# Antibody changes against a cystatin domain

A valine on one of the target's strands draws a cluster of hydrophobic heavy-chain side chains around it. The target is a cystatin domain-containing protein from the sea star order Valvatida, possibly shown as a single domain, and the binder is an antibody Fv. All structures and binding effects here are computed, and none is measured.

Target sequence: MANTKGTPGGWSDPMPATPKIQGYADAVKPQVQEALGKDFAVYKAVLYIEQVVAGMNYKIKINVGGTNFIHVLLFVSLQGLVEFNQAWGGLKEDDPLEPPK

Starting binder: VH: QVQLVQSGAEVKKPGASVKVSCKASGYTLTSFYIHWVRQAPGQRLEWMGWIIAFIGVTKYSQKFQGRVTITRDTSASTAYMELSSLRSEDTAVYYCAGYSIGSYSVGGLEYWGQGTLVTVSS VL: DIQMTQSPSTLSASVGDRVTITCRASQSIFGELAWYQQKPGKAPKLLIYDASNLQSGVPSRFSGSGSGTEFTLTISSLQPDDFATYYCQQNYLFTYTFGQGTKVEIK

Here is the predicted structure of the unmutated complex.
Amino acid sequence: MANTKGTPGGWSDPMPATPKIQGYADAVKPQVQEALGKDFAVYKAVLYIEQVVAGMNYKIKINVGGTNFIHVLLFVSLQGLVEFNQAWGGLKEDDPLEPPK
Amino acid sequence: QVQLVQSGAEVKKPGASVKVSCKASGYTLTSFYIHWVRQAPGQRLEWMGWIIAFIGVTKYSQKFQGRVTITRDTSASTAYMELSSLRSEDTAVYYCAGYSIGSYSVGGLEYWGQGTLVTVSS
Amino acid sequence: DIQMTQSPSTLSASVGDRVTITCRASQSIFGELAWYQQKPGKAPKLLIYDASNLQSGVPSRFSGSGSGTEFTLTISSLQPDDFATYYCQQNYLFTYTFGQGTKVEIK
């Protein structure tokens, strides 16, 4: 079953990134770079989806230069700890930001 | 459409407990963050805590930690706030308030109950 | 412990005045700030969320701005219905803190 916006435990529709979302993305950037084997001079969050848990899961679409994009999955605990989960590289702007499988 | 309806006013003696209910209609409780906010006469709003109704996870304000318990009964579409060891300074209007999960990311409390006056007097 | 400080505490104004209320956070909350209006005997009403977004059904004379630690609520032309107490509220990192309020009174 696909998650939809507005259901318990579901993921939101895509939303424009905010300074808070950029801050979370920045916090895990070293782990993202290690996971993808690349250093990113350009690293700008553009969209995100979120899932309410005991804390918050975020999946973030990030421009890494020109037409190149990555997605990053991370978790923010109720105490504010930011935890890297997974990254996907080699994406384009129109690759949809979808709930992780 | 969404309505939060609270239980009626209560009068309590110091040292007692009070449990205020907040029934959601027009939307399922499991789709809500439910907050409890109080206001003593002439005073500011004070956030007490919240519950994520579908998983039962709570977070409490530091001021009320140890005295407040927030629960829910999803089958009754109702959240509860219980405040123990009451004192006269706990005399206040207690509001439930919330917003639906999956709404546009609203950090504000969109829906408010009518308030429940709790009076603590000897 | 994020503290929210509003100024002024009380403001006297006339119908038609431009009113500005400020709210300062003790640390950055990015844009995680809401504004509420409350009239005596009534529950608060959400006006602004995410610092600058107008809640549905709120008159366009209300606007919000700011980010980080400094925020403002502006009423461009005060109306009789706008005499009330206004609260800011942060919602950063799963905690909520209200400012002490600003009462807007008839001059």
């Amino acid at each position: 079953m696909a998650n939809t916006k507005g259901t318990p435990g579901g993921w939101s529709d895509p939303m424009p990134a905010t300074p808070k979302i950029q801050g979370y993305a920045d916090a895990v950037k070293p782990q993202v770079q290690e996971a993808l084997g690349k250093d990113f001079a350009v690293y700008k969050a553009v969209l995100y989806i979120e899932q309410v848990v005991a804390g918050m899961n975020y999946k973030i679409k990030i421009n890494v230069g020109g037409t190149n994009f990555i997605h990053v999955l991370l978790f923010v605990s109720l105490q504010g700890l930011v935890e890297f989960n997974q990254a996907w590289g080699g994406l384009k702007e129109d690759d949809p930001l979808e709930p992780p499988k | 459409q969404v309505q939060l309806v609270q239980s009626g006013a209560e009068v309590k003696k110091p040292g007692a407990s009070v449990k205020v209910s907040c029934k959601a209609s027009g939307y399922t409780l499991t789709s809500f963050y439910i907050h409890w906010v109080r206001q003593a006469p002439g005073q500011r709003l004070e956030w007490m805590g919240w519950i994520i109704a579908f998983i039962g996870v709570t977070k409490y304000s530091q001021k009320f930690q140890g005295r407040v318990t927030i629960t829910r009964d999803t089958s009754a579409s109702t959240a509860y706030m219980e405040l123990s060891s009451l004192r006269s300074e706990d005399t206040a209007v207690y509001y439930c308030a919330g917003y639906s999960i999956g709404s546009y990311s609203v950090g504000g409390l969109e829906y408010w109950g009518q308030g429940t006056l709790v009076t603590v007097s000897s | 412990d994020i503290q929210m400080t509003q100024s002024p505490s009380t403001l006297s104004a006339s119908v038609g005045d431009r009113v500005t209320i400020t709210c300062r956070a003790s640390q950055s909350i990015f844009g995680e700030l809401a504004w509420y209006q409350q009239k005596p005997g009534k529950a608060p009403k959400l006006l602004i969320y995410d610092a600058s977004n107008l809640q549905s059904g709120v008159p366009s004379r209300f606007s919000g701005s700011g980010s980080g630690t400094e925020f403002t609520l502006t009423i461009s032309s005060l109306q009789p219905d706008d005499f009330a107490t206004y609260y800011c509220q942060q919602n950063y990192l799963f905690t909520y803190t209200f400012g002490q309020g600003t009462k807007v009174e008839i001059k």

H: and L: mark the binder's heavy and light chains, each numbered sequentially, while unprefixed residues, such as that valine, V52, belong to the target. Each mutant is compared with the baseline, the best design so far, and its changes are kept only if it becomes the new baseline.

## H:Y33L

Q: Is H:Y33L likely to be harmful to binding?

A: Yes, likely harmful. In CDR-H1, the tyrosine rests against V52, whereas the leucine mutant yields no reliable pose. A flat ring may cover this valine better than a branched side chain.

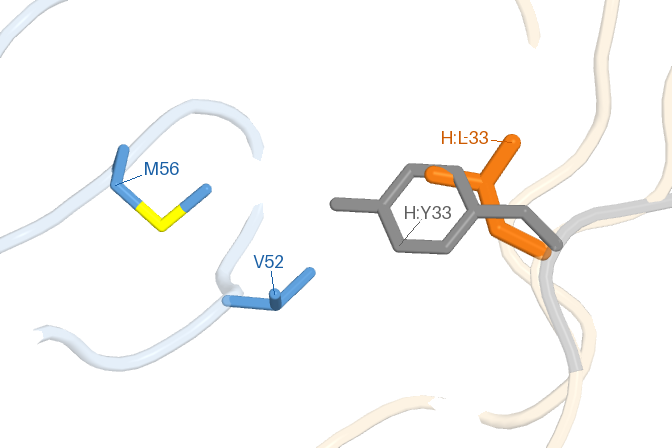
H:Y33L near V52 and M56, with the old side chain gray, the new one orange and target residues blue. These views use one predicted model apiece and draw its polar contacts as dashes; the discussion ignores those that don't recur across predictions.

## H:S103Y, L:F30L and L:Y92F

Q: Can H:S103Y, L:F30L and L:Y92F be regarded as beneficial for engaging the target?

A: No, they are predicted to be inconsequential. The CDR-H3 tyrosine only grazes K5, as serine does, and brushes E50. In CDR-L1, leucine preserves the packing on P19 and K20. In CDR-L3, L:F92 lets go of K20 and L:F94 loses S77, at little apparent net cost.

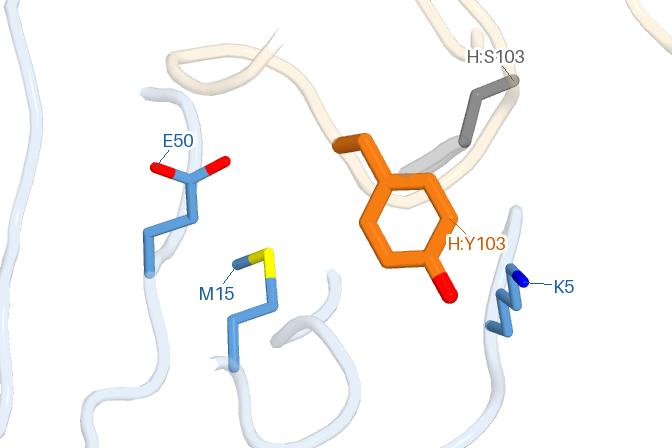
H:S103Y beside K5, M15 and E50.

## L:F94G

Q: Suppose L:F94G were introduced. What would happen to binding?

A: It would probably weaken greatly. This CDR-L3 phenylalanine lies against G55, S77 and L78, and with glycine no dependable pose emerges. Removing the ring presumably empties an important hydrophobic contact and loosens the loop.

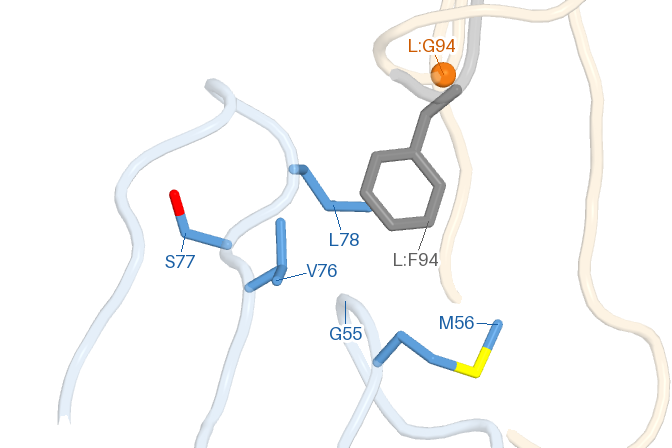
L:F94G overlaid on the earlier pose, near G55, S77 and L78.

## H:F54Y and L:F94M

Q: Are H:F54Y and L:F94M likely to harm binding?

A: Yes, likely very harmful. The baseline's CDR-H2 ring covers P8, G9 and V52, but the mutant cannot be placed with confidence. One change adds a hydroxyl beside a nonpolar patch and the other swaps the CDR-L3 ring for a flexible chain. Either could be responsible.

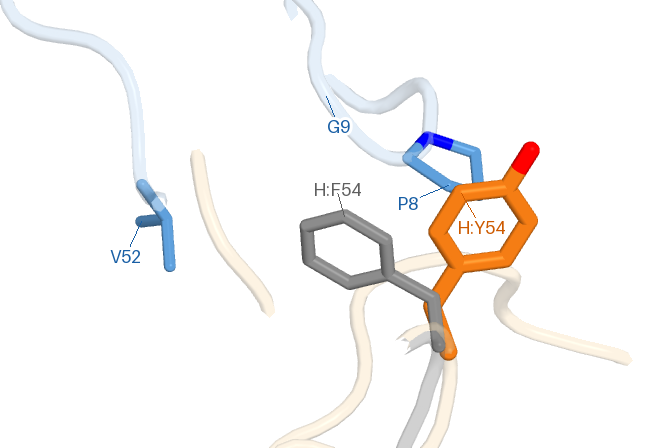
H:F54Y overlaid on the earlier pose, near P8, G9 and V52.

## H:Y33F, H:S103H and L:E32D

Q: Do H:Y33F, H:S103H and L:E32D count as beneficial?

A: No, the predicted effect is negligible. H:F33 still meets V52, suggesting that the ring matters more than the hydroxyl. The shorter CDR-L1 acid keeps its salt bridge with K20, and the histidine finds no lasting partner. The pose shifts: H:Y104 gains M56, while H:V57 loses A54 and L:F94 loses S77.

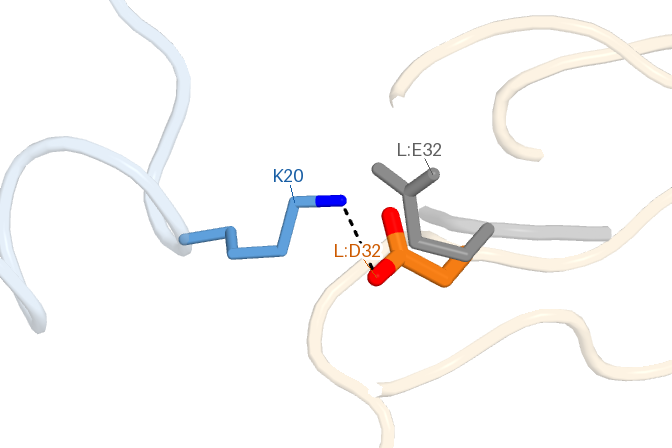
L:E32D beside K20.

## H:V106R

Q: Suppose the binder carried H:V106R. How would binding respond?

A: It would likely improve. The CDR-H3 valine makes no consistent target contact, whereas arginine hydrogen-bonds to Y48. Its length and polar tip plausibly reach a strand that valine cannot. This mutant becomes the baseline.

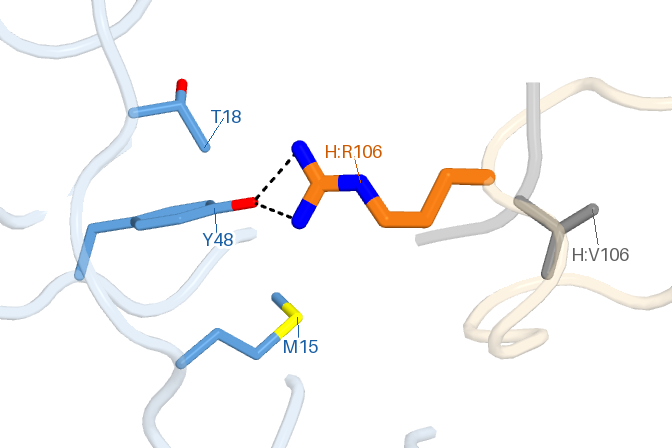
H:V106R near M15, T18 and Y48.

## H:Y27W and H:F54V

Q: Are H:Y27W and H:F54V likely to be harmful?

A: Yes, binding likely suffers. Tryptophan in CDR-H1 gives up the tyrosine's faint touch on T4. H:V54 retains P8 but loses G9, perhaps because it offers less surface than a ring. The separate costs are unknown.

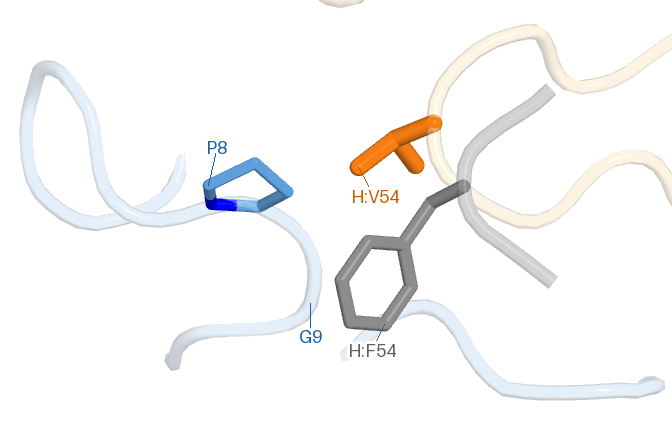
H:F54V beside P8 and G9.

## H:F54Y, H:Y104W and L:F30R

Q: Can H:F54Y, H:Y104W and L:F30R be considered beneficial?

A: No, they are predicted to be strongly detrimental. No trustworthy pose remains to show the former contacts of H:F54 with P8 and G9, CDR-H3's H:Y104 with K5, or L:F30 with P19 and K20. Arginine might be repelled by K20, and tryptophan might crowd its site. H:F54Y again accompanies a large drop, but is not isolated.

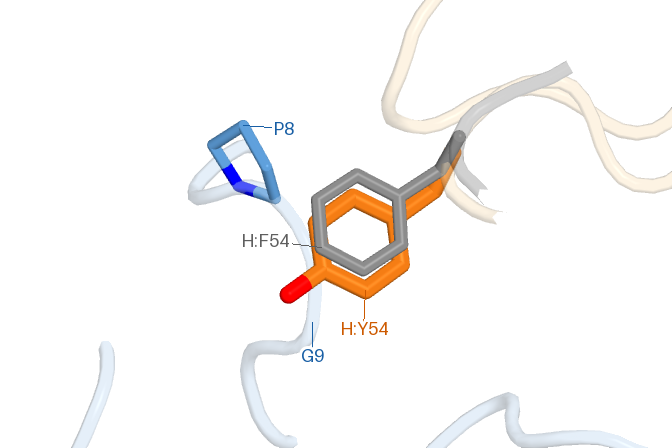
H:F54Y next to P8 and G9.

## H:Y27M, H:S100K and L:F94Y

Q: Suppose H:Y27M, H:S100K and L:F94Y were introduced. What would happen to binding?

A: It would probably weaken. Methionine loses the light contact with T4, which CDR-H3's new lysine merely skims, like the serine before it. L:Y94 keeps the ring's packing, adds V76, and hydrogen-bonds to the M56 and V76 backbones. These gains do not explain the decline, and extra contacts evidently need not mean a better design.

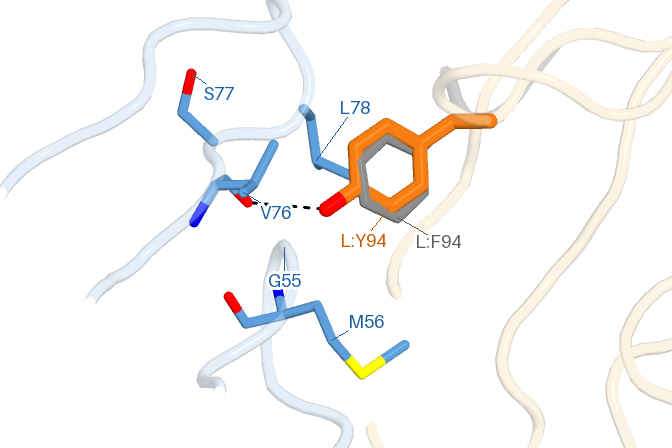
L:F94Y among G55, M56, V76, S77 and L78.

## H:I101M and L:F94L

Q: Are H:I101M and L:F94L likely to hurt binding?

A: Yes, likely severely. In the baseline, H:I101 of CDR-H3 leans on V52 and L:F94 on G55, S77 and L78, but the mutant has no credible pose. Both replacements are hydrophobic, so shape may be the problem. The result fits a need for a ring at L:94, though H:I101M may contribute.

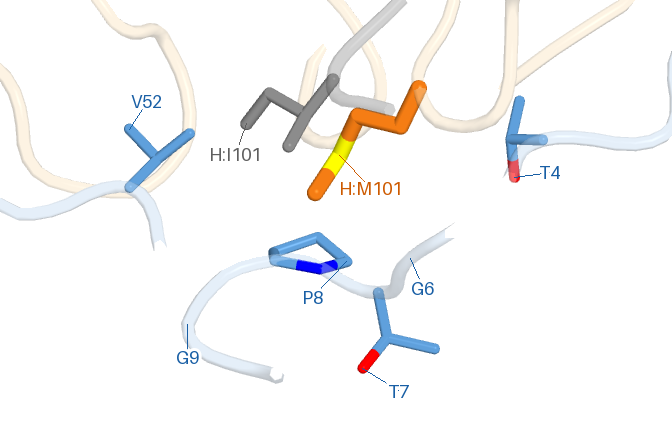
H:I101M overlaid on the earlier pose, near P8, G9 and V52.

## H:I55N, H:S103G and L:Y92F

Q: Can H:I55N, H:S103G and L:Y92F be regarded as beneficial?

A: Yes, a benefit is predicted. In CDR-H2, asparagine only brushes V53, where isoleucine packs. Glycine lightly meets N3, whereas serine has no stable partner. L:F92 keeps the tyrosine's contact with K20, and H:I101 loses V52. The contacts do not account for the gain, although glycine might let CDR-H3 bend more favorably. All three changes enter the baseline.

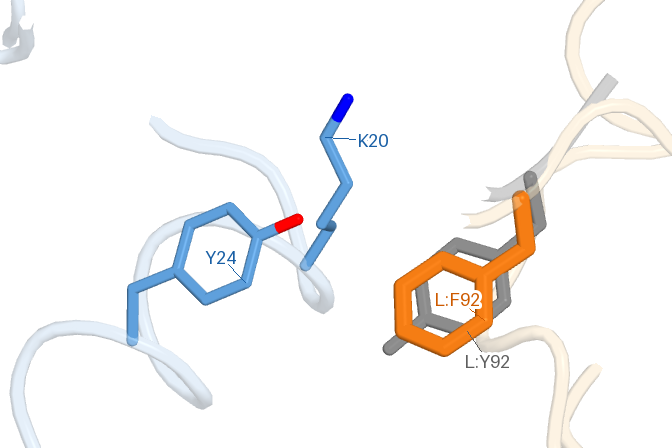
L:Y92F near K20 and Y24.

## H:S31D and H:G102T

Q: Suppose H:S31D and H:G102T were added. What would binding do?

A: It would likely improve. In CDR-H1, aspartate settles against P8, which serine only grazes. In CDR-H3, glycine's slight contacts with N3 and T4 give way to threonine packing along G6, T7 and P8, with a backbone-to-backbone hydrogen bond to K5. H:I101 also gains P8 and regains V52. Together the changes seem to secure the target's N-terminal loop, and both join the baseline.

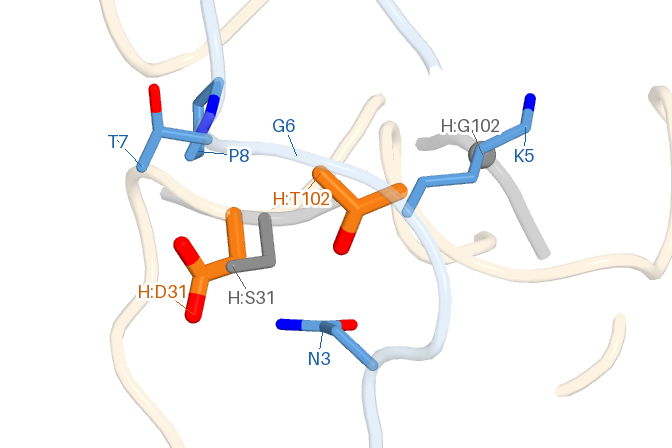
H:G102T and H:S31D along N3, K5, G6, T7 and P8.

## H:T28S and L:N91D

Q: Are H:T28S and L:N91D likely to be harmful?

A: No, likely neutral. Neither position, in CDR-H1 and CDR-L3 respectively, holds a persistent target contact before or after, which probably explains the tolerance.

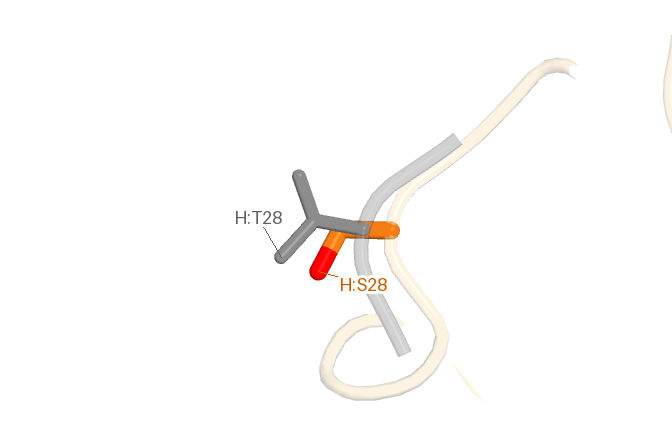
H:T28S, with no target residue close enough to draw.

## H:Y33F, H:I101T and H:T102K

Q: Can H:Y33F, H:I101T and H:T102K be called beneficial?

A: No, they are predicted to be highly detrimental. H:F33 stays on V52. H:T101 trades packing on P8 and V52 for hydrogen bonds to the G6 backbone. H:K102 loses the backbone bond to K5 and only skims K5 and G6, perhaps discouraged by like charge. Since H:Y33F is tolerated in an earlier mutant, the CDR-H3 changes are the likelier cause.

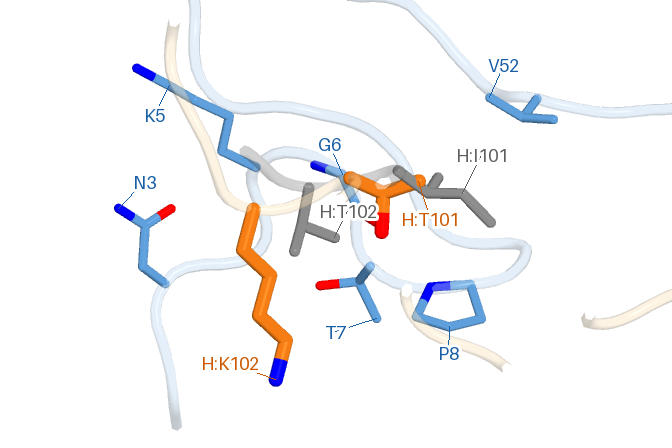
H:T102K and H:I101T near K5, G6, P8 and V52.

## H:D31Y

Q: Suppose H:D31Y were introduced. What would happen to binding?

A: Probably little change at all. Tyrosine rests on P8 as aspartate does, so negative charge seems unnecessary here. H:I101 loses P8 and H:R106 loses its bond to Y48, suggesting that neither contact is indispensable.

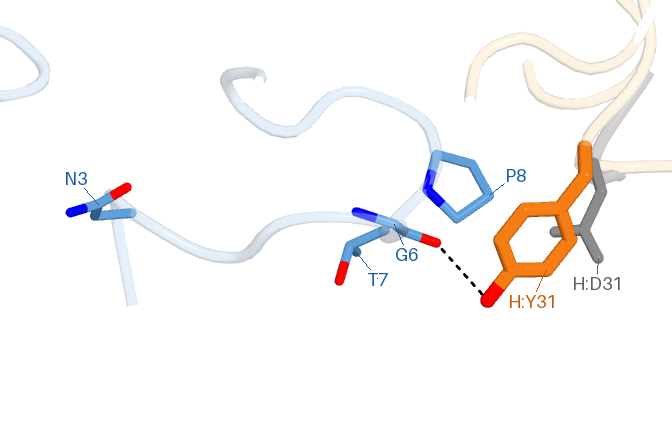
H:D31Y near N3, G6, T7 and P8.

## H:Y27W and H:K59W

Q: Are H:Y27W and H:K59W likely to harm binding?

A: Yes, likely by a wide margin. In the baseline, H:Y27 just touches A2 and CDR-H2's H:K59 hydrogen-bonds to the L78 backbone, while the mutant finds no convincing pose. A rigid indole may be unable to replace lysine's flexible donor, but H:Y27W also appears in an earlier losing mutant and could share the blame.

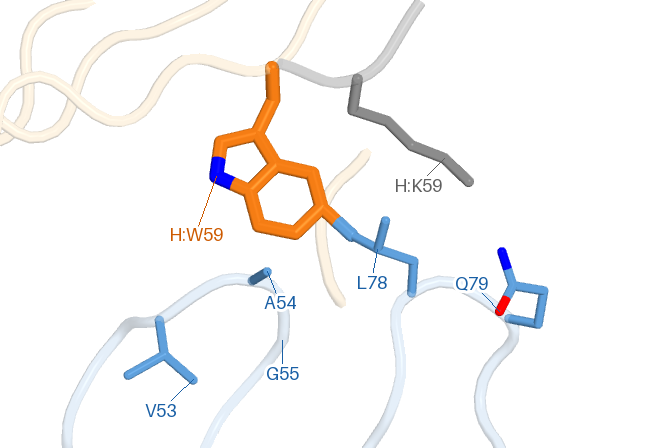
H:K59W near A54, G55, L78 and Q79.

## What this target wants from a binder

The best design carries H:S31D, H:I55N, H:G102T, H:S103G, H:V106R and L:Y92F. Its predicted binding is far better than the start's, and its modelled interface is moderately confident.

Final binder: VH: QVQLVQSGAEVKKPGASVKVSCKASGYTLTDFYIHWVRQAPGQRLEWMGWIIAFNGVTKYSQKFQGRVTITRDTSASTAYMELSSLRSEDTAVYYCAGYSITGYSRGGLEYWGQGTLVTVSS VL: DIQMTQSPSTLSASVGDRVTITCRASQSIFGELAWYQQKPGKAPKLLIYDASNLQSGVPSRFSGSGSGTEFTLTISSLQPDDFATYYCQQNFLFTYTFGQGTKVEIK

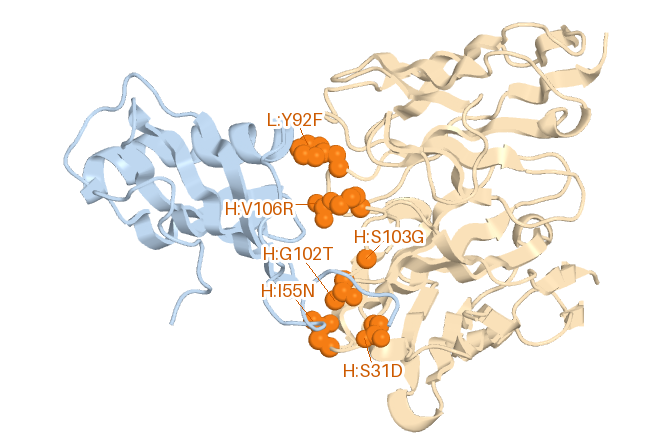
The whole final complex, with the target pale blue, the binder pale orange and side chains that differ from the start as orange spheres.

The predictions favor hydrophobic cover for V52 and P8, supplied by an aromatic ring at H:33, phenylalanine at H:54, and isoleucines at H:52 and H:101. Compact H:T102 follows the N-terminal loop and bonds to its backbone. Long, positive H:R106 reaches Y48 and, in the final model, forms a salt bridge with E50 despite lying near K5.

Around L78, they favor phenylalanine at L:94, supported by H:W50 and a backbone hydrogen bond from H:K59. Around K20, they favor an acid at L:32 flanked by nonpolar side chains at L:30 and L:92. H:28, H:31 and L:91 appear more forgiving.

The clearest things to avoid are losing the rings at H:33 and L:94. Replacing H:Y27, H:F54, H:K59 or H:I101, or placing positive charge at H:102 or L:30, also accompanies weaker predicted binding, though only in combination with other changes.